Side-chain swaps in a nanobody designed against a Halapricum acetyltransferase

The target is a GNAT-family acetyltransferase from Halapricum, or possibly one domain of it.

Target sequence: MTVREIRADDRDRLREIQQAVLSDPSPSVLAAALDGPLFGLVAEDSGAVVGYLLAVIGETRTYVPELAVAADTQRRGHGSALLAAAIDRLCERSVRTVRLTTRADDPAARAFYEQQGFESVERIPDHYDDADGVVYERRIDG

Starting nanobody, numbered sequentially along the chain: DVQLVESGGGLVQPGGSLRLSCAASESLFSFLESAWYRQGPGEQRELVAVIRFDGSIKYADSVKGRFTISRDNAKNMVYLLMSNLRPEDTAVYYCNRFLIAPWGQGTQVTVSS

Here is the predicted structure of the unmutated complex.
């Protein structure tokens, strides 16, 4: 299993994963990572792209709008590997915190992020079309 | 880091109008979501309106037909035009872009006869 930076030729595969896996996909954010300024990582397993992470990196804060892993490979630690690689890259910068939002009604996602050292810091009613959002934050030792 | 400054709030009578403005310190990420939230006394902060990444717009049911969100990407500004205001719209209004920025001070809107 390998984690690498996103490349333009990943486009079709990443769009497939995004549409199949995410409840609240953001095609324009993925396009910005493929064609422009956003940071992105992909996970490869046995030569196939199986997941990705996107990040909006500020000077001291980062937001992760999407983290997605293909359904047939989700139990193999690819999400953790993507997040760990992102944190490592952010430690090399002056970034001190990472934030993300997930659905309040998604206990698996919430448990995953809590296991990765994130803490819930705010609940935002109706952030999603049919659910509250929970904002998670992790401090990075810098 | 991006900093956000809300303005345009005030005291207004029921049925009145206000236009809120949100200035960001940087012009990055104009394609990111731009949103207005509000927080009444003792309440949690809730979404009022959002321009999504693809440019589509969502409003909270309580403000549909009365509020309009817009943005000027060249000026890095987000606006909330509020019409036909009601006492229940009384709150501190905040903007944010993709929740990357710290919450600002907000701008108080008070609707009272």
């Amino acid at each position: 299993m390998t984690v690498r930076e996103i490349r333009a030729d990943d486009r079709d595969r990443l769009r497939e994963i995004q549409q199949a896996v995410l409840s609240d996909p953001s095609p324009s954010v993925l396009a910005a990572a493929l064609d422009g300024p956003l940071f992105g990582l992909v996970a490869e397993d046995s030569g196939a792209v199986v997941g990705y992470l996107l990040a909006v990196i500020g000077e001291t804060r980062t937001y992760v709008p999407e983290l997605a892993v293909a359904a047939d490979t989700q139990r193999r630690g690819h999400g953790s590997a993507l997040l760990a690689a992102a944190i490592d890259r952010l430690c090399e910068r002056s970034v001190r915190t990472v934030r993300l939002t997930t659905r309040a009604d998604d206990p698996a996602a919430r448990a995953f992020y809590e296991q990765q050292g994130f803490e819930s810091v705010e609940r935002i009613p109706d952030h999603y079309d049919d659910a509250d959002g929970v904002v998670y934050e992790r401090r990075i030792d810098g | 880091d991006v900093q956000l400054v809300e303005s345009g709030g005030g005291l207004v009578q029921p049925g009145g109008s206000l236009r809120l403005s949100c200035a960001a310190s940087e012009s990055l990420f104009s394609f990111l979501e731009s949103a207005w939230y509000r927080q009444g006394p003792g309440e949690q902060r809730e979404l009022v309106a959002v321009i999504r990444f693809d440019g589509s717009i969502k409003y909270a049911d309580s403000v549909k037909g009365r509020f309009t969100i817009s943005r000027d990407n060249a000026k890095n500004m987000v606006y909330l035009l509020m019409s036909n205001l009601r006492p229940e719209d009384t709150a501190v209004y905040y903007c944010n872009r993709f929740l990357i920025a710290p919450w600002g001070q907000g701008t108080q809107v008070t609707v009272s006869s």

The structures and binding effects below, however plausible, are computed predictions and have not been measured.

The first candidate is Phe53Ser, and the predicted call is better than the starting design. In the binder's CDR2, Phe53 lies against target Ser26, Ser28 and Val29. Serine gives up that packing but keeps the backbone hydrogen bond to target Ser28, suggesting that a small polar residue suits this serine-rich patch. The candidate becomes the incumbent, the design on which swaps are made and against which they are judged.

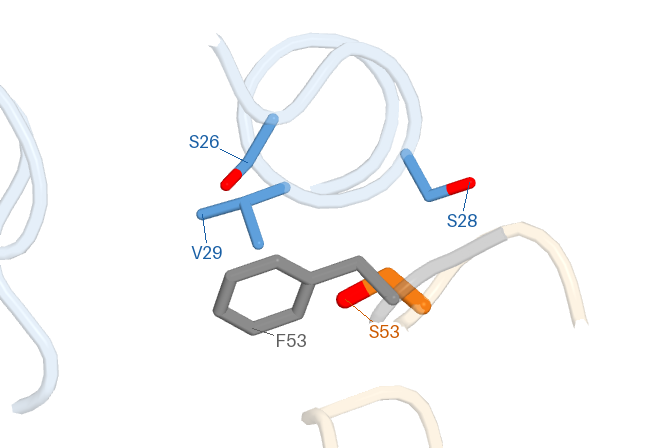
Phe53Ser beside target Ser26, Ser28 and Val29, with the old side chain gray, the new one orange and target residues blue. Throughout, dashed lines are the polar contacts of just the one model drawn; a bond that most other predictions lack is treated as absent in the text.

With Phe29Trp/Lys58Trp in place, the target is predicted to be engaged far less well than by the incumbent. Binder Phe29, in CDR1, rests on target Leu38 and Val56, while Lys58, in CDR2, hydrogen-bonds to the backbone of target Asp126 and Tyr128. The variant has no reliable modelled placement. Either tryptophan may be too bulky, and the pair is dropped.

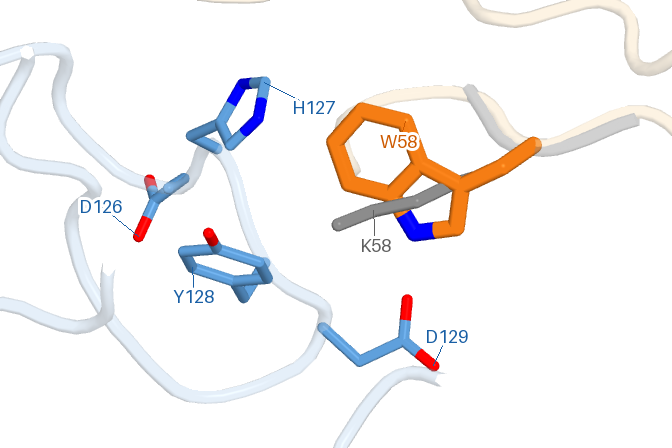
Lys58Trp, laid onto the earlier pose, near target Asp126, His127, Tyr128 and Asp129.

Arg52Ser/Phe98Leu gives a binder predicted to be on par with the incumbent. Ser52, in CDR2, loses arginine's salt bridge to target Asp129. In CDR3, Leu98 still meets target Tyr63 but no longer reaches Val29 or Pro65. The lost contacts appear dispensable, unless the swaps offset each other. The incumbent stays.

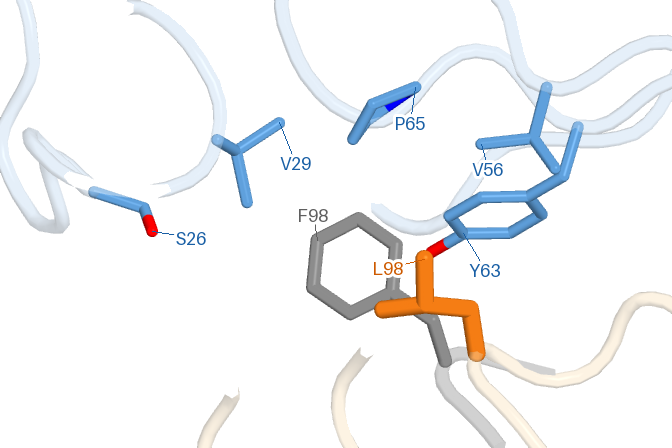
Phe98Leu among target Ser26, Val29, Val56, Tyr63 and Pro65.

The outcome of Lys58Thr is a predicted loss of binding. Threonine only grazes target Asp129 and lacks lysine's hydrogen bonds to the backbone of target Asp126 and Tyr128. A long, positively charged side chain probably serves this acidic loop better, and Lys58 is kept.

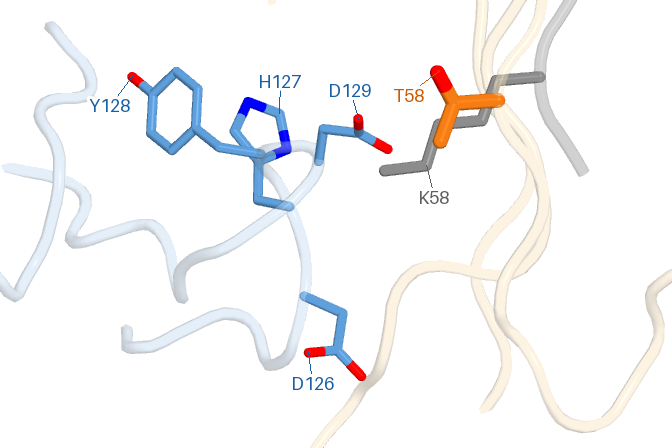
Lys58Thr beside target Asp126, His127, Tyr128 and Asp129.

The predicted grip of the Phe29Gly/Arg52His variant loosens sharply, and no dependable complex emerges. Glycine removes the ring that covers target Leu38 and Val56, and histidine is a poor substitute in the salt bridge to target Asp129. Since an earlier candidate tolerates losing that bridge, the missing ring is the likelier cause. Neither swap is retained.

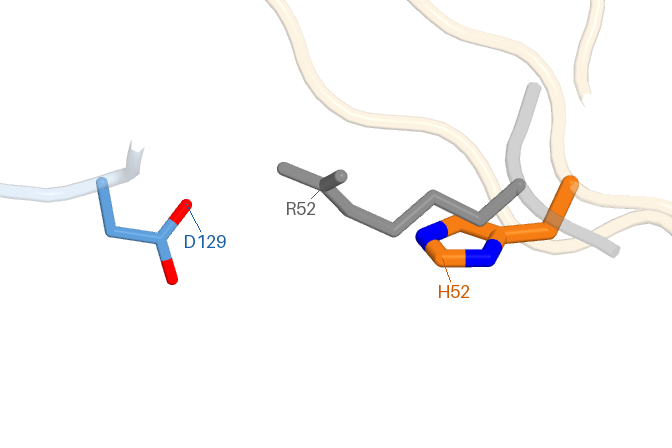
Arg52His, laid onto the earlier pose, near target Asp129.

For Phe29Arg/Leu99Val, the predicted call is much worse. The binder's position on the target becomes uncertain, so new contacts cannot be assigned. Arginine would bring a charge to the nonpolar surface of target Leu38 and Val56, while valine shortens the CDR3 side chain that leans on target Ile124. Their effects cannot be separated, and both are discarded.

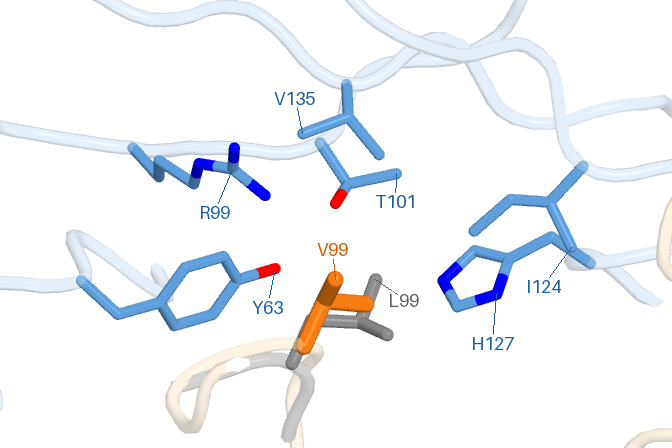
Leu99Val with target Tyr63, Arg99, Thr101, Ile124, His127 and Val135.

With Glu33Arg/Leu99Gly in place, the modelled engagement is better than the incumbent's. In CDR1, Glu33 has no lasting partner, whereas Arg33 lies along target His127 and hydrogen-bonds to it and to the backbone of target Asp126 and His127. Gly99 trades leucine's contact with target Ile124 for a backbone hydrogen bond to target Thr101. The binder resettles, its framework Tyr37 bonding to the backbone of target Pro125 while its Lys58 releases the target backbone. Charge reversal near an acidic loop and a closer approach by CDR3 could both contribute. This candidate is the new incumbent.

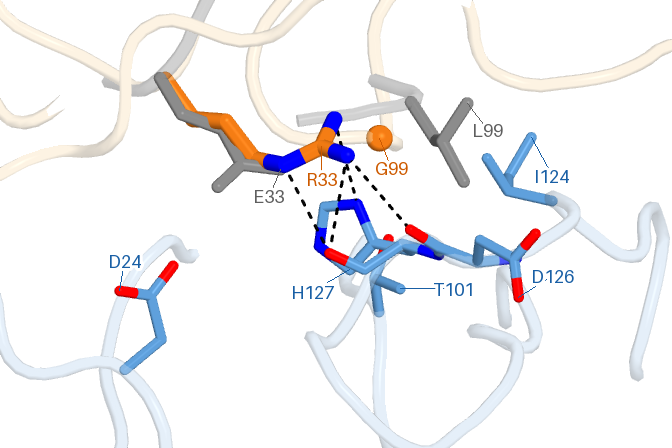
Leu99Gly and Glu33Arg, with the old binder laid onto the new pose, near target Asp24, Thr101, Ile124, Asp126 and His127.

Leu32Tyr yields a binder expected to be far looser than the incumbent. This CDR1 leucine touches target Val29, and tyrosine keeps that contact while adding target Val56. The contacts alone do not explain the loss, although a larger ring with a polar tip may fit poorly between valines. Leu32 stays.

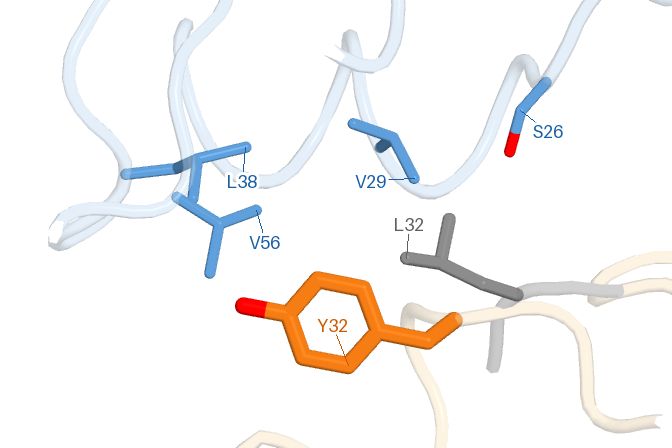
Leu32Tyr among target Ser26, Val29, Leu38 and Val56.

The outcome of Lys58Asn/Ile100Gln is a large predicted loss of binding. In the incumbent, Lys58 only brushes target Asp129, and Ile100, in CDR3, sits against target Tyr63. The swaps remove a positive charge and a nonpolar contact together, and the variant cannot be placed with confidence. Either could be responsible, and both are rejected.

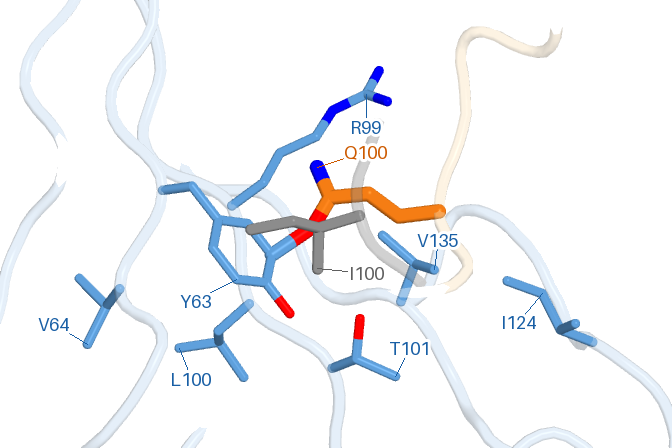
Ile100Gln near target Tyr63, Arg99, Thr101, Ile124 and Val135.

The computed grip of the Phe31Asn/Ile100Arg variant loosens greatly, again without a trustworthy bound structure. Asparagine removes the CDR1 ring that meets target Ser28. Arginine replaces the isoleucine touching target Tyr63 and would put a positive charge near target Arg99. Lost packing and repulsion are both plausible causes, and the incumbent stands.

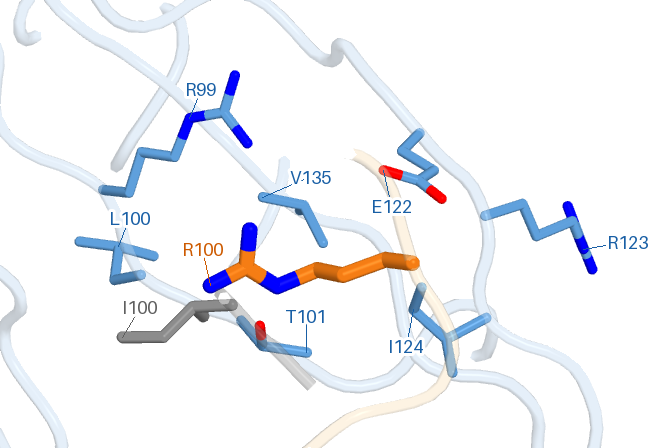
Ile100Arg, laid onto the earlier pose, near target Arg99, Thr101, Glu122, Arg123 and Ile124.

For Phe29Tyr/Arg33Glu, the predicted call is far worse. Tyr29 keeps phenylalanine's contact with target Val56 but loses target Tyr63. Glu33 forfeits arginine's hydrogen bonds and hardly reaches target His127. The binder moves, and its Tyr37 leaves target Pro125. The added hydroxyl, or an acid restored near target Asp126, may be at fault. Neither swap is kept.

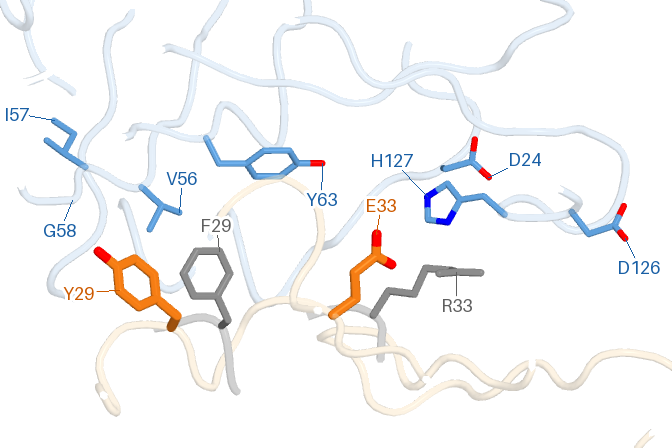
Arg33Glu and Phe29Tyr with target Asp24, Val56, Tyr63, Asp126 and His127.

With Arg33Asn in place, the target is predicted to be engaged about as well as by the incumbent. Asparagine makes none of arginine's contacts with target Asp126 and His127, though binder Val2 gains a backbone hydrogen bond to target Arg61. Arginine's bonds thus seem replaceable, and avoiding a negative charge here may matter more. The incumbent keeps Arg33.

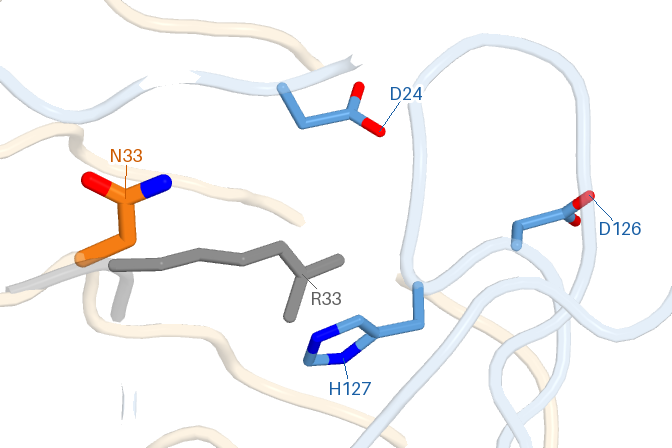
Arg33Asn beside target Asp24, Asp126 and His127.

Arg33Asn/Gly99Tyr gives a binder predicted to be much looser. Asn33 again finds no stable partner, but that swap alone is neutral, which points to Tyr99. The ring reaches target Ile124, His127 and Val135, yet glycine's backbone bond to target Thr101 disappears, as does binder Tyr37's hold on target Pro125. Bulk here probably props the surfaces apart. The candidate is set aside.

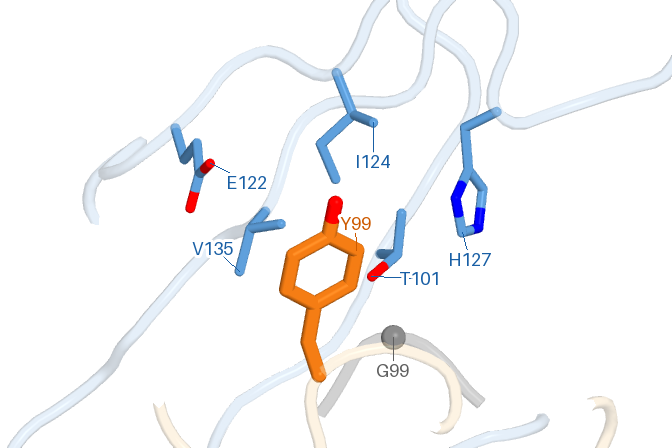
Gly99Tyr, with the old binder laid onto the new pose, near target Thr101, Glu122, Ile124, His127 and Val135.

The outcome of Phe29Gln/Phe31Leu is a steep drop in predicted binding. Both CDR1 rings go, Phe29 from target Val56 and Tyr63 and Phe31 from target Ser28, and no convincing binding mode remains. A polar amide and a smaller aliphatic group presumably cover this surface less well, though their shares are unknown. Both phenylalanines stay.

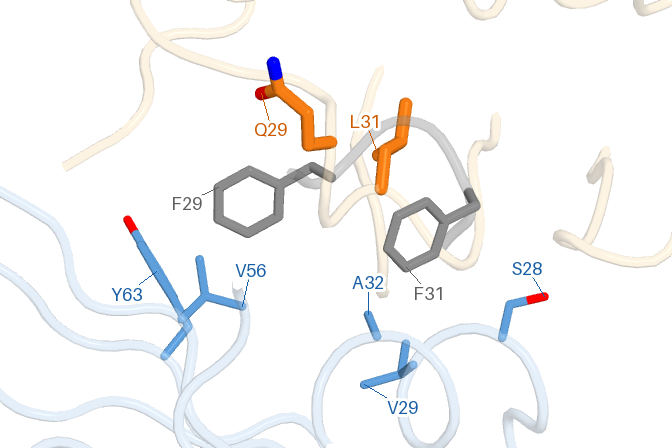
Phe29Gln and Phe31Leu, laid onto the earlier pose, near target Ser28, Val29, Ala32, Val56 and Tyr63.

The modelled grip of the Phe98Tyr variant neither tightens nor loosens. Tyrosine preserves the contact with target Tyr63 and adds target Pro65. As with leucine earlier, changing the extent of packing here seems to matter little, and the swap is not adopted.

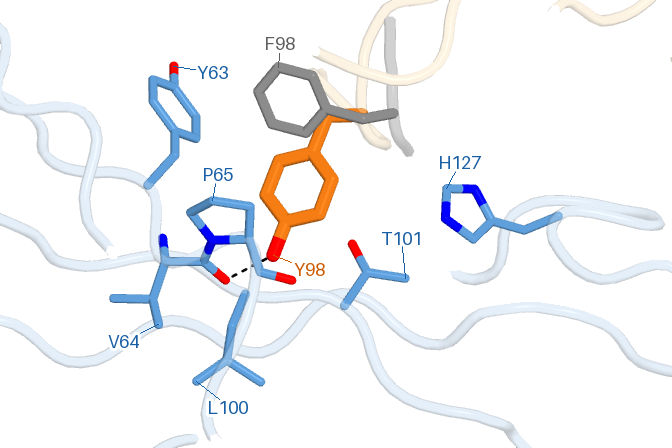
Phe98Tyr among target Tyr63, Val64, Pro65, Thr101 and His127.

For Phe98Ser/Ile100Asp, the predicted call is better. Ser98 still touches target Tyr63, while Asp100 leaves that ring and lies at the edge of contact with target Arg61 and Arg99. The binder shifts: its Asp1 loses hydrogen bonds to target Glu59 and Thr60, its Val2 gains a backbone bond to target Arg61, and its Phe31 meets target Pro37. Attraction between the aspartate and the arginines may help, though no salt bridge is seen and neither swap is tested alone. The pair is carried forward as the incumbent.

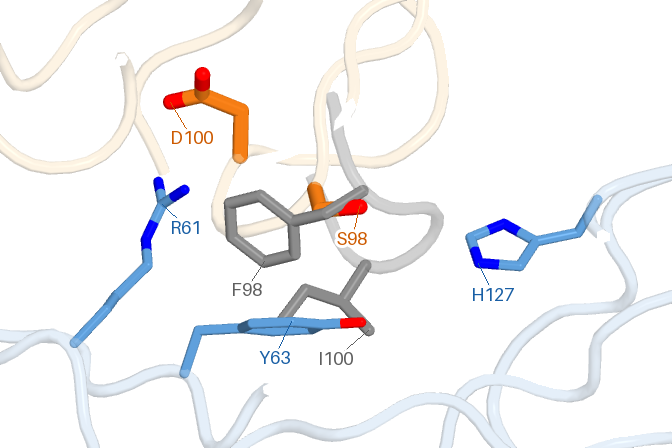
Ile100Asp and Phe98Ser, with the old binder laid onto the new pose, near target Arg61, Tyr63 and His127.

With Ser53Trp/Asn96Arg in place, the predicted engagement is worse than the incumbent's. Trp53 spreads over target Pro25, Ser26 and Pro27 and bonds to the Pro25 backbone, but loses serine's hydrogen bonds to target Ser26 and Ser28. In CDR3, where Asn96 just skims target Ile124, arginine lies against it and forms a salt bridge with target Glu122, but also nears the positive target Arg99. The binder is displaced, and its Phe31 and Leu32 lose target Pro37 and Val56, respectively. These costs apparently outweigh the new contacts, and the incumbent remains.

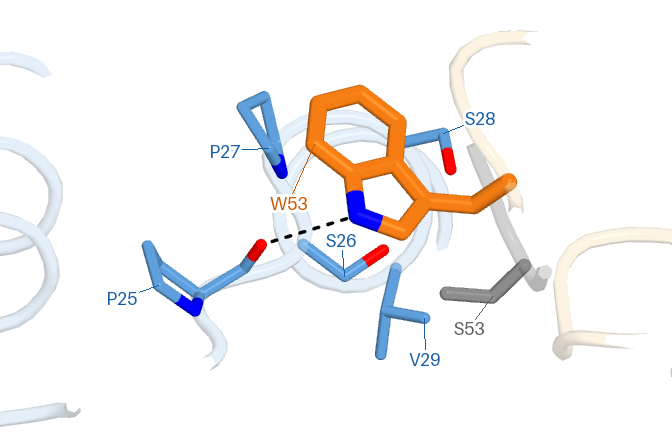
Ser53Trp beside target Pro25, Ser26, Pro27, Ser28 and Val29.

Glu26His/Phe29Ala produces a binder expected to be far looser. In CDR1, His26 removes an acid from beside target Glu59 but leaves target Gly58 and makes only glancing contact with target Arg61 and Tyr63. Ala29 no longer reaches target Val56, and as the binder moves, its Leu28 and Leu32 also lose nonpolar contacts. Any relief of repulsion is probably outweighed by the loss of CDR1 packing. The pair is dropped.

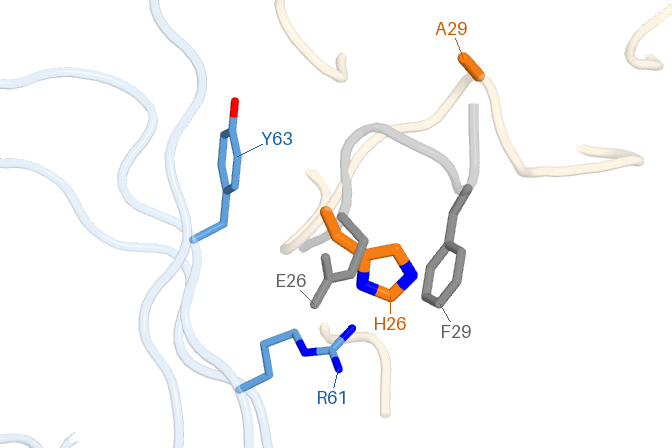
Glu26His and Phe29Ala, with the old binder laid onto the new pose, near target Arg61 and Tyr63.

The best design overall carries Glu33Arg/Phe53Ser/Phe98Ser/Leu99Gly/Ile100Asp. It is predicted to bind far better than the starting nanobody, with a confidently modelled interface.

Final sequence: DVQLVESGGGLVQPGGSLRLSCAASESLFSFLRSAWYRQGPGEQRELVAVIRSDGSIKYADSVKGRFTISRDNAKNMVYLLMSNLRPEDTAVYYCNRSGDAPWGQGTQVTVSS

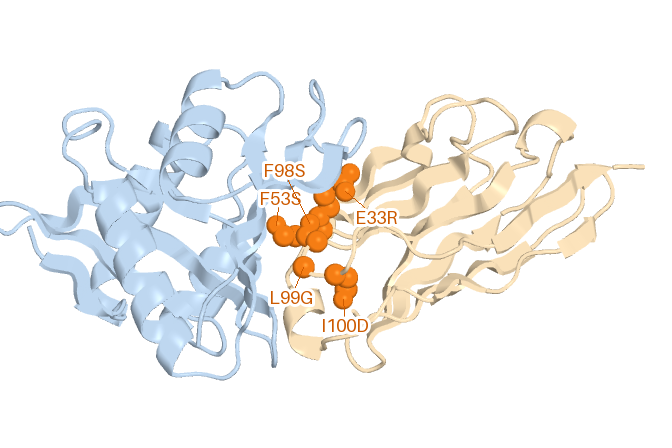
The final complex, with the target pale blue, the binder pale orange and the side chains that differ from the start as orange spheres.

The predictions favor a nonpolar CDR1, with binder Leu28, Phe29, Phe31 and Leu32 covering the patch formed by target Ala32, Pro37, Leu38, Val56, Tyr63 and Pro65. Every candidate that replaces Phe29 or Phe31 fares far worse, although each carries a second swap, and tyrosine at binder position 32 is strongly disfavored on its own.

Toward the target's loop from Pro125 to Asp129, the predictions favor a binder face that is positive overall. Lys58 and Arg52 pair with target Asp129 and Arg33 bonds to target His127, though either arginine appears replaceable by a neutral polar residue. Binder framework residues Tyr37 and Trp103 support this side by resting on target Ile124 and Pro125.

Elsewhere the predictions favor small binder residues: serine at 53 for hydrogen bonds to target Ser26 and Ser28, glycine at 99, and serine at the tolerant position 98 together with aspartate at 100, near the target's arginines. They argue against large rings at binder positions 53 and 99, against shortening Lys58 and, less certainly, against an acid at 33 or added positive charge near target Arg99. Extra contacts are not favored when they unseat the ones already holding the interface.